# Reading a nanobody interface on an arginine-rich transcriptional regulator

The target is a winged helix-turn-helix transcriptional regulator from Actinomycetota, a class of proteins that typically bind DNA. No assay was run; every structure, and every effect on binding, is predicted by a model.

The chosen site poses a mixed chemical problem. Arginines 79, 84, 88, 91 and 93 crowd it with positive charge, while Val53, Val90 and Ile96 form a small greasy patch among them. A binder has to answer the charge without starving the patch.

Target sequence: MLETSGIARGMYELGALVVDLDSYSARLDGHDLEISGSQLELLAVLIANKHRVMDRDELAKMLGLQHARTVDVLLSSLRHRIGREFVRNVRSRGWIIDATAFAS

The binder is a nanobody, numbered sequentially along its chain. Its third loop, CDR3, does most of the work: Leu98 reaches the greasy patch, Leu108 covers target Arg88 and Val90, and acidic residues pair with arginines. In CDR1, Arg30 pairs with target Asp98.

Starting nanobody: QVQLQESGGGLVQAGGSLRLSCAASGSIRRILLMGWYRQAPGKEREFVATIDSRGNTYYADSVKGRFTISRDNAKNTVYLQMNSLKPEDTAVYYCAVLALLPDDPDTLDLYWGQGTQVTVSS

The two are predicted to dock like this:
């Protein structure tokens, strides 16, 4: 169901986190994060929008996902892989990346 | 509970300056972001500026170069210095604080101030 991403290619950086949508790789403190392309795109969207809370529908739209529930699954799996402190829930609003978690 | 106290709004002529302040108090474990939004009559609330706990700032394009956000972490206070004001800046300005709840290590809440009117006359 994922057709195309609405997010630009290139490199997205937040502290020690680097997401590269040209090579489809991500590194934290120089170590490869073995995550899926959809998780990479989600991280890039969150980094590009780190100044504000992103709701599920907006995230789905930017990721080219048909269903907002798919965003919930993707967020849950990403947070499991990298830690909940890196991508935080905002009660009744949505999600935001926590830049302080990526400081070294 | 978190309380936000805004101040500094008022009436100013175009080209003038105002400084807004917002102090956060109450049961706060950690503040992730502090910021300012504004709402003109008949329009949706729009983003103005944010600052994180490390001092990184982000601005709406319409205010870059004219507005400066800063914060005092010891006082949990955020400031918005507004220079070169234009009639288009006329709005109610709202302080926004994104903070961790005392009893929940992972969930953030968004708190809003009551708003302060800024009116820029030509």
């Amino acid at each position: 169901m994922l057709e195309t991403s609405g997010i630009a290619r290139g490199m997205y950086e937040l502290g020690a986190l680097v997401v590269d949508l040209d090579s489809y790789s991500a590194r934290l403190d120089g170590h490869d994060l073995e995550i899926s392309g959809s998780q990479l795109e989600l991280l890039a969207v969150l980094i590009a929008n780190k100044h504000r809370v992103m709701d599920r529908d907006e995230l789905a739209k930017m990721l080219g996902l048909q269903h907002a529930r798919t965003v919930d699954v993707l967020l849950s799996s990403l947070r499991h892989r990298i830690g909940r402190e890196f991508v935080r829930n905002v009660r009744s609003r949505g999600w935001i990346i926590d830049a302080t978690a990526f400081a070294s | 509970q978190v309380q936000l106290q805004e101040s500094g709004g008022g009436l100013v002529q175009a080209g003038g300056s105002l400084r807004l302040s917002c102090a956060a108090s109450g049961s706060i474990r950690r503040i992730l972001l502090m910021g300012w939004y504004r709402q003109a009559p008949g329009k949706e609330r729009e983003f103005v500026a944010t600052i994180d706990s490390r001092g990184n700032t982000y601005y709406a394009d319409s205010v870059k170069g004219r507005f400066t956000i800063s914060r005092d972490n010891a006082k949990n206070t955020v400031y918005l210095q507004m220079n070169s004001l234009k009639p288009e800046d006329t709005a109610v300005y709202y302080c926004a604080v994104l903070a961790l709840l005392p009893d929940d290590p992972d969930t953030l809440d968004l708190y809003w101030g009551q708003g302060t009117q800024v009116t820029v006359s030509s």

Each mutant below is compared with the parent sequence, meaning the best design so far.

## Leucine 98 to phenylalanine, leucine 100 to isoleucine

This mutant far underperforms the parent sequence in silico, so the parent stays. Both residues sit in CDR3. Leu98 packs against target Val53, Val90 and Ile96, and Leu100 against target Arg88. The model finds no trustworthy placement for either replacement. Phenylalanine's extra bulk may suit the patch poorly, but the pair is not separated here.

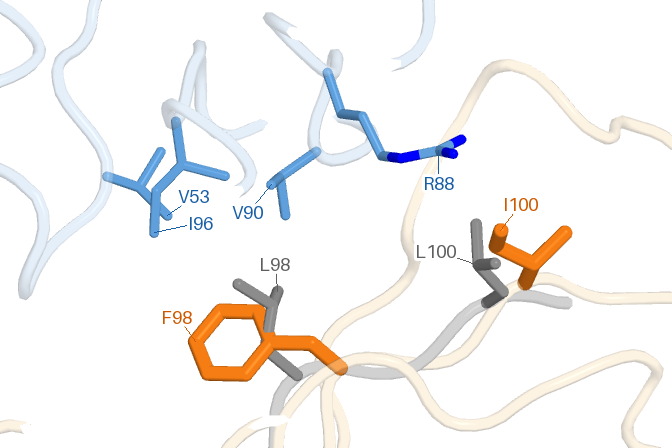
Leucine 98 to phenylalanine and leucine 100 to isoleucine, old side chains gray and new ones orange, near target Val53, Arg88, Val90 and Ile96 in blue. In every panel, a dashed line is a polar contact in that particular model; the discussion ignores those that don't recur across predictions.

## Leucine 101 to aspartate, aspartate 106 to glycine

In silico, the mutant underperforms, and the parent sequence is kept. In CDR3, Asp101 gains a salt bridge with target Arg91, which Leu101 only grazed. Meanwhile the binder's Asp104 switches its salt bridge from Arg91 to Arg84. At 106, aspartate's packing and salt bridge with Arg84 give way to backbone hydrogen bonds with target Arg79 and Asn89. Leu98 also loses Ile96. Charge seems to be reshuffled more than added.

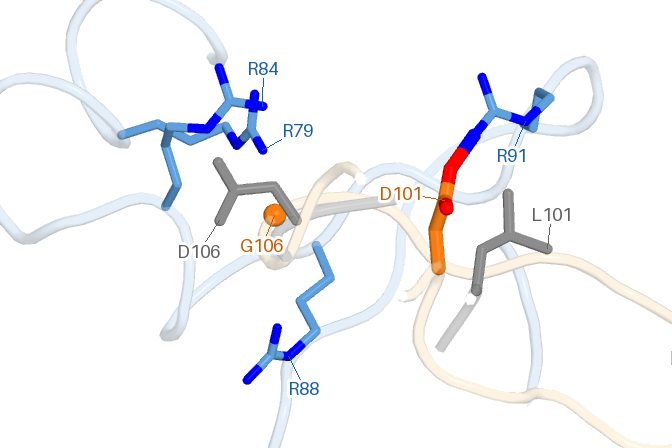
Aspartate 106 to glycine and leucine 101 to aspartate, with target Arg79, Arg84, Arg88 and Arg91.

## Arginine 30 to valine, leucine 33 to phenylalanine, leucine 108 to tryptophan, aspartate 109 to glutamine

The parent sequence survives again: this mutant falls far short of it in silico. In the parent, CDR1 residue Arg30 bridges to target Asp98 and hydrogen-bonds to Thr100, while Leu33 makes only light contact. In CDR3, Leu108 packs on target Arg88 and Val90, and Asp109 bridges to Arg91. None of the four replacements is placed with confidence. Valine and glutamine are uncharged and cannot keep those salt bridges, a likely part of the problem.

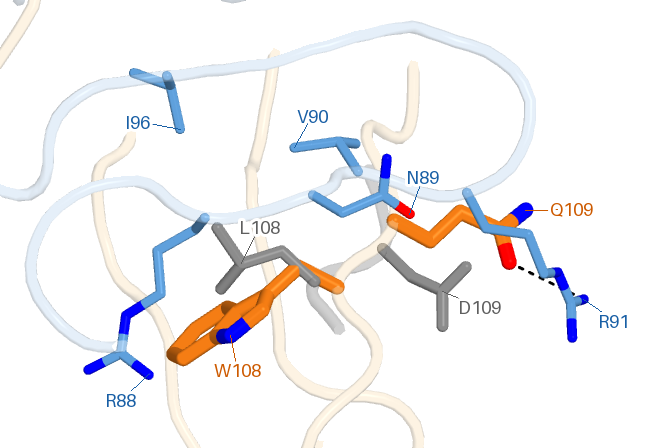
Leucine 108 to tryptophan and aspartate 109 to glutamine, with target Arg88, Asn89, Val90, Arg91 and Ile96.

## Asparagine 56 to serine

This single substitution outperforms in silico and becomes the new parent sequence. Asn56, in CDR2, has no lasting contact with the target; Ser56 hydrogen-bonds to target Lys50. That new polar contact probably accounts for the gain.

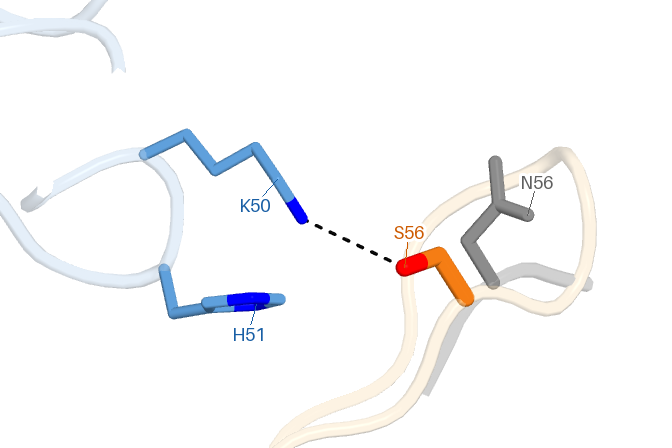
Asparagine 56 to serine, with target Lys50 and His51.

## Aspartate 106 to valine, aspartate 109 to glutamate

The mutant outperforms its parent in silico and replaces it. At 106, the salt bridge with target Arg84 disappears, yet Val106 packs on Arg84 and Glu85, and its backbone hydrogen-bonds to Arg88. Glu109 keeps the salt bridge with Arg91. Elsewhere Leu33 loses Ile96 and Ser56 loses Lys50. Removing a negative charge near the target's acidic Glu85 may help, though the two substitutions arrive together.

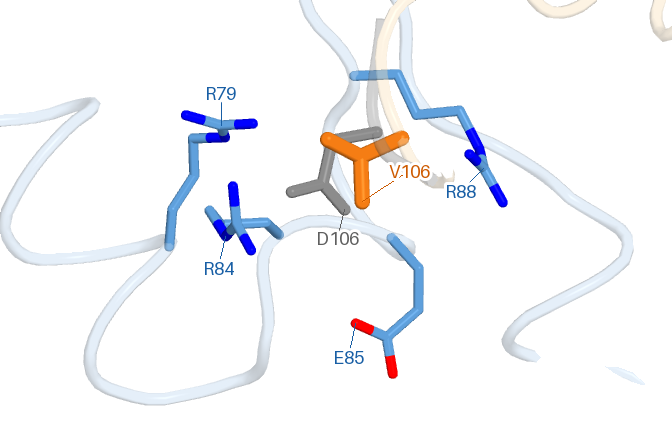
Aspartate 106 to valine, with target Arg79, Arg84, Glu85 and Arg88.

## Leucine 100 to methionine, valine 106 to isoleucine

Here the mutant performs on a par with the parent sequence in silico, and the parent is retained. Met100 touches target Arg88 as lightly as Leu100 did. Ile106 keeps its packing on Arg84 and its backbone hydrogen bond to Arg88, but drops Glu85. Both swaps trade one hydrophobic side chain for another, which plausibly explains the small effect.

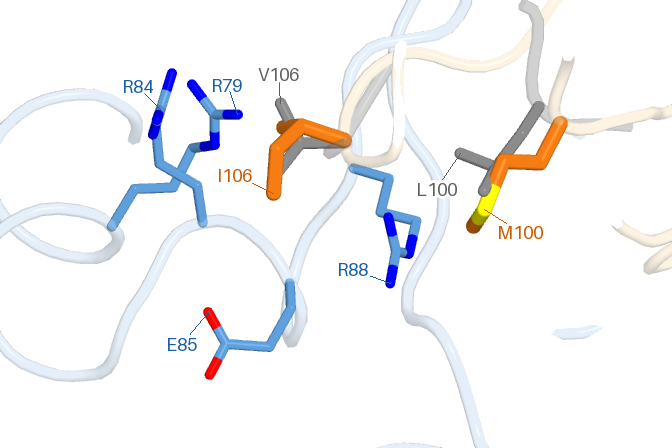
Valine 106 to isoleucine and leucine 100 to methionine, with target Arg79, Arg84, Glu85 and Arg88.

## Arginine 29 to serine, valine 106 to glutamate

Against the parent sequence, which remains in place, this mutant far underperforms in silico. Residue 29, in CDR1, has no steady target contact before or after. Glu106 gains a salt bridge with target Arg84 and still packs there, but loses Glu85 and the backbone hydrogen bond to Arg88. Negative charge beside Glu85 may again be the difficulty.

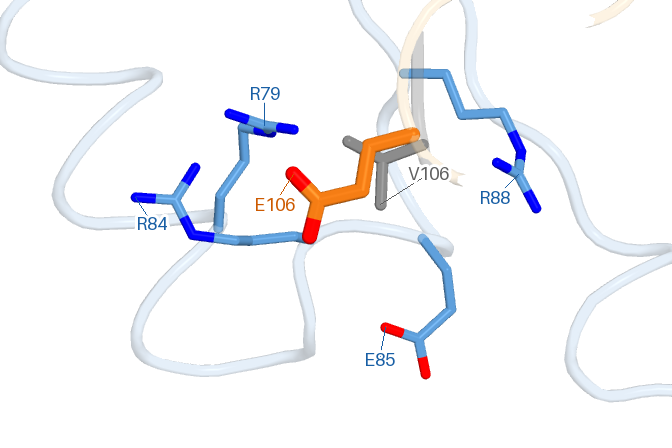
Valine 106 to glutamate, with target Arg79, Arg84, Glu85 and Arg88.

## Leucine 98 to phenylalanine, glutamate 109 to methionine

The result is a mutant that far underperforms in silico; the parent sequence stands. Leu98 holds the patch of Val53, Val90 and Ile96, and Glu109 bridges to target Arg91. The model cannot settle either new residue. Methionine has no charge to offer Arg91, while Phe98 now features in two poor mutants, each time with a partner.

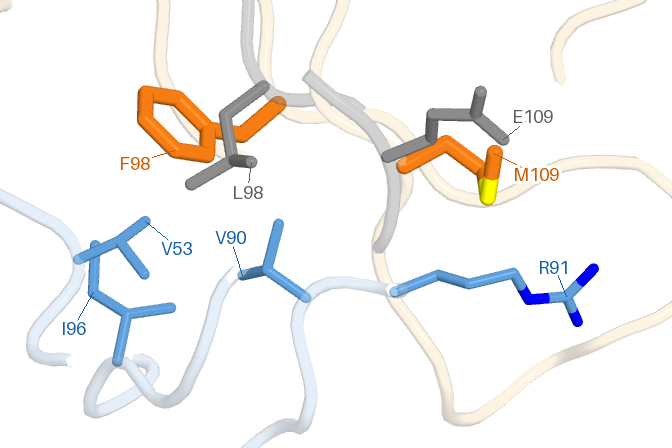
Leucine 98 to phenylalanine and glutamate 109 to methionine, with target Val53, Val90, Arg91 and Ile96.

## Leucine 32 to isoleucine, leucine 100 to glutamate, glutamate 109 to aspartate, leucine 110 to alanine

This mutant underperforms in silico and is not carried forward. In CDR1, Ile32 keeps target Asp98 but loses Ile96. In CDR3, Glu100 gains a salt bridge with Arg88, Asp109 keeps the one with Arg91, and Ala110 still packs on Arg93. The contacts single out no culprit, though alanine's smaller side chain offers Arg93 less surface.

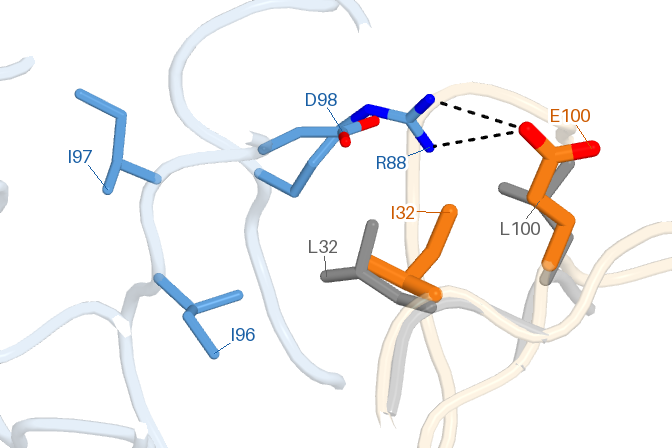
Leucine 32 to isoleucine and leucine 100 to glutamate, with target Arg88, Ile96, Ile97 and Asp98.

## Leucine 101 to asparagine, leucine 108 to tyrosine

In silico the mutant trails the parent sequence by a wide margin, so the parent remains. Asn101 only grazes target Arg91, where Leu101 packed. Tyr108 keeps Arg88 and the backbone hydrogen bond to Arg91, but loses Val90 and the one to Asn89. Leu32 loses Ile96, and residues 105 and 106 lose their backbone hydrogen bonds to Arg88. Bulkier, more polar tyrosine may fit poorly beside Val90.

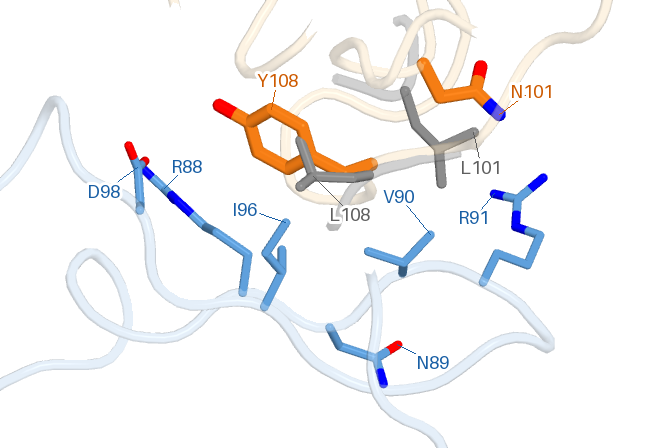
Leucine 108 to tyrosine and leucine 101 to asparagine, with target Arg88, Asn89, Val90, Arg91, Ile96 and Asp98.

## Serine 53 to proline, leucine 108 to methionine

The mutant underperforms in silico, leaving the parent sequence unchanged. Pro53, in CDR2, packs on target Thr100, which Ser53 merely brushed. Met108 keeps Arg88 and both backbone hydrogen bonds but loses Val90, and the binder's Arg30 loses its salt bridge with Asp98. Losing that charge pair is a plausible cost.

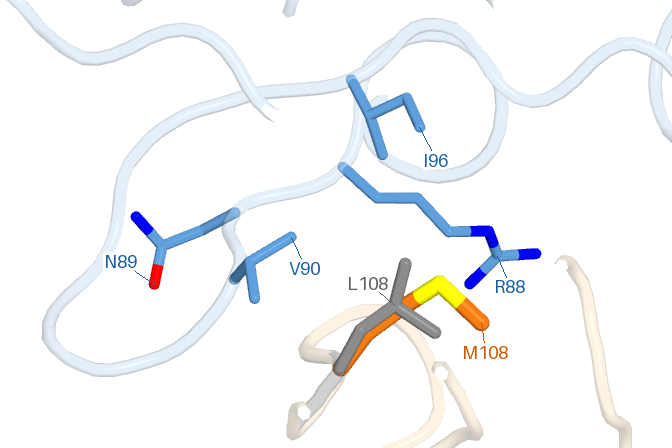
Leucine 108 to methionine, with target Arg88, Asn89, Val90 and Ile96.

## Arginine 30 to lysine, proline 105 to arginine

This mutant also underperforms in silico, and the parent sequence holds. Lys30 keeps the salt bridge with target Asp98 and the hydrogen bond to Thr100, adds packing on Thr100, and stays near like-charged Arg88. Arg105 keeps its backbone hydrogen bond to Arg88. Leu33 gains Ile96 while Leu98 loses it. Another positive charge among the target's arginines may be unwelcome at 105.

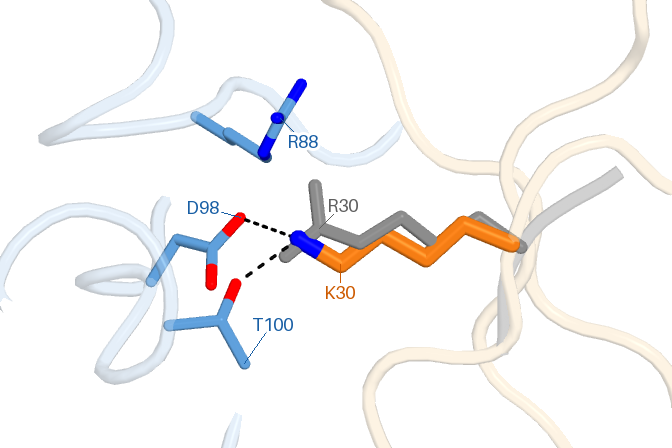
Arginine 30 to lysine, with target Arg88, Asp98 and Thr100.

## Leucine 108 to glutamine

Alone, this substitution makes the mutant far underperform in silico, and the parent sequence is kept. Leu108 packs on target Arg88 and Val90 and forms backbone hydrogen bonds with Asn89 and Arg91; Gln108 gets no reliable placement. Glutamine's polar side chain is probably a poor partner for Val90.

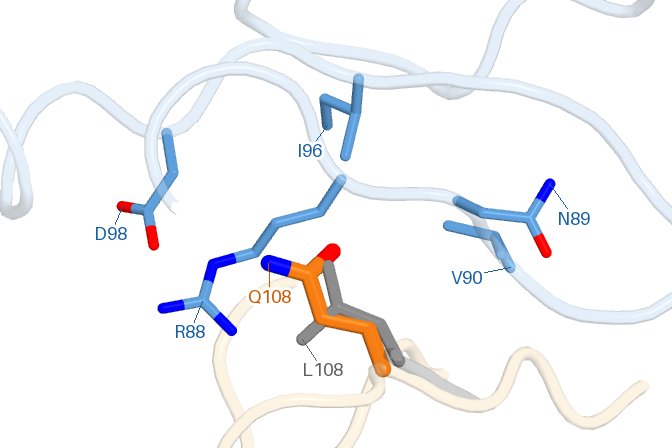
Leucine 108 to glutamine, with target Arg88, Asn89, Val90, Ile96 and Asp98.

## Arginine 54 to valine, leucine 100 to isoleucine, glutamate 109 to aspartate, leucine 110 to threonine

The mutant outperforms in silico and becomes the parent sequence. In CDR2, Val54 touches target Ala99 and Thr100 lightly, where Arg54 packed on Thr100. In CDR3, Ile100 packs on Arg88 more firmly than Leu100, and Asp109 keeps the Arg91 salt bridge and adds packing. Thr110 still packs on Arg93 and now hydrogen-bonds to it. Ser53 gains a hydrogen bond to Thr100 and Ser56 regains Lys50, while Leu32 loses Ile96 and Leu33 loses His51. The extra polar contacts may outweigh those losses, but no single substitution can claim the credit.

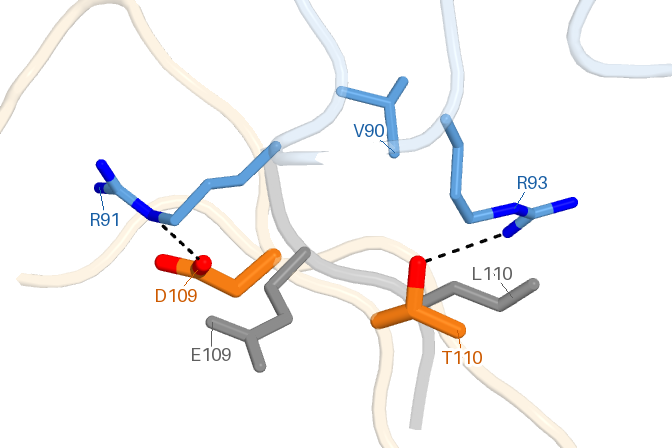
Leucine 110 to threonine and glutamate 109 to aspartate, with target Val90, Arg91 and Arg93.

## Serine 53 to lysine, valine 54 to glycine, proline 105 to aspartate, valine 106 to glutamate

Predicted performance drops steeply: the mutant far underperforms in silico, and the parent sequence stays. Lys53 loses the hydrogen bond to target Thr100, and Gly54 has no steady contact. Asp105 keeps its backbone hydrogen bond to Arg88. Glu106 keeps one too, and bridges to both Arg79 and Arg84. Arg30 loses its packing on Thr100, though Leu32 regains Ile96 and Leu33 regains His51. As before, salt bridges from Glu106 do not rescue the mutant, perhaps because Glu85 is near.

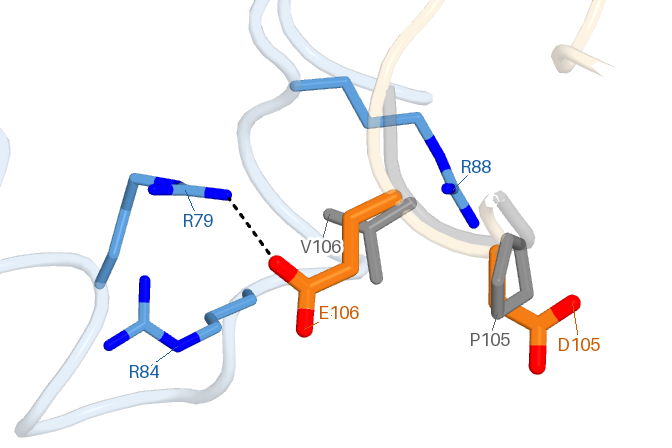
Valine 106 to glutamate and proline 105 to aspartate, with target Arg79, Arg84 and Arg88.

## Aspartate 109 to glutamate

The mutant matches the parent sequence in silico, and the parent is retained. Either acid packs on target Arg91 and forms a salt bridge with it. The shared negative charge probably matters more than side-chain length.

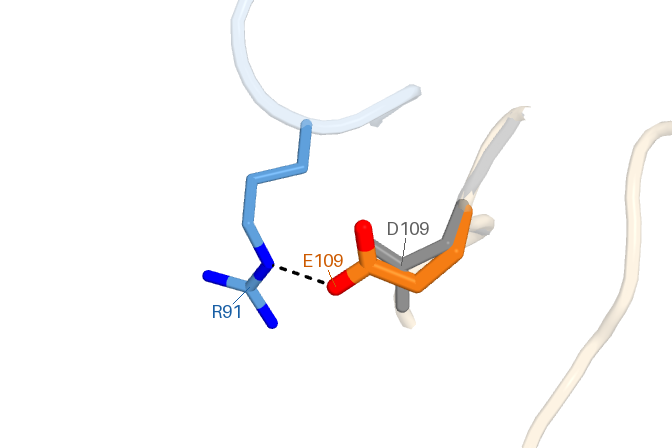
Aspartate 109 to glutamate, with target Arg91.

## Serine 56 to asparagine, isoleucine 100 to arginine, aspartate 109 to tyrosine, threonine 110 to leucine

This mutant far underperforms in silico and does not displace the parent sequence. The parent's contacts are Ser56 to target Lys50, Ile100 to Arg88, Asp109 to Arg91 and Thr110 to Arg93; the model places none of the replacements confidently. Arg100 would bring positive charge towards Arg88, a likely source of repulsion.

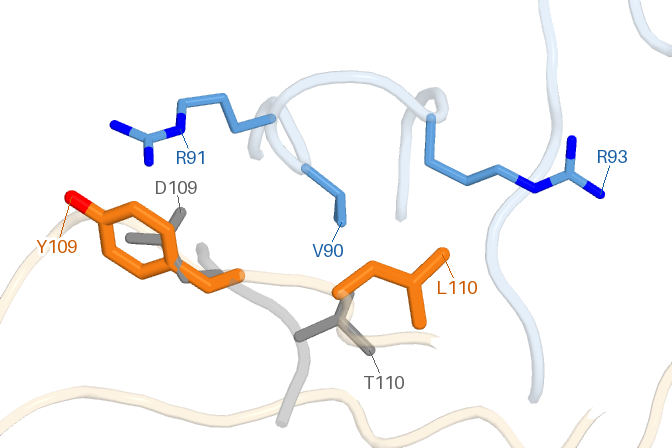
Threonine 110 to leucine and aspartate 109 to tyrosine, with target Val90, Arg91 and Arg93.

## The final design

The best design overall is the parent sequence left standing, which far outperforms the starting nanobody in silico. It carries Val54, Ser56, Ile100, Val106 and Thr110; position 109 is aspartate again, as at the start.

Final nanobody: QVQLQESGGGLVQAGGSLRLSCAASGSIRRILLMGWYRQAPGKEREFVATIDSVGSTYYADSVKGRFTISRDNAKNTVYLQMNSLKPEDTAVYYCAVLAILPDDPVTLDTYWGQGTQVTVSS

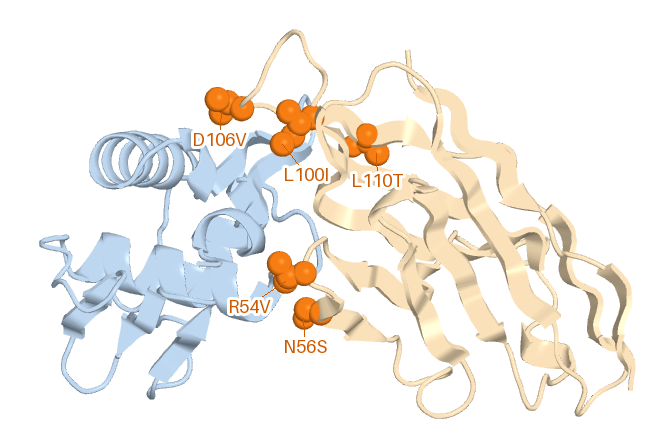
The whole final complex, target pale blue and binder pale orange, with the side chains that differ from the start shown as orange spheres.

## What this target wants from a binder

The predictions favor a greasy core in CDR3. Leucine is the best choice tried at 108, beside target Val90 and Arg88: glutamine alone is far worse, and tyrosine, methionine and tryptophan appear only in weaker mutants. Leucine also looks right at 98, against Val53, Val90 and Ile96, though phenylalanine was never tested alone.

Around that core, charge belongs in particular places. Position 109 wants an acid for Arg91, and aspartate and glutamate serve equally well. Position 106 favors valine or isoleucine; glutamate there forms salt bridges yet appears only in much weaker mutants. At 100, a hydrophobic side chain suits Arg88, while glutamate and arginine appear only in mutants that lose ground. Threonine at 110 looks promising for Arg93, but it arrived in company.

At the edge, serine at 56 is supported by a single substitution, and its contact is with Lys50. Arg30 is worth keeping for its salt bridge with Asp98, although lysine preserves that contact and its own effect remains unresolved. Avoid adding positive charge near the arginines, and do not assume that a new salt bridge will repay a lost hydrophobic fit.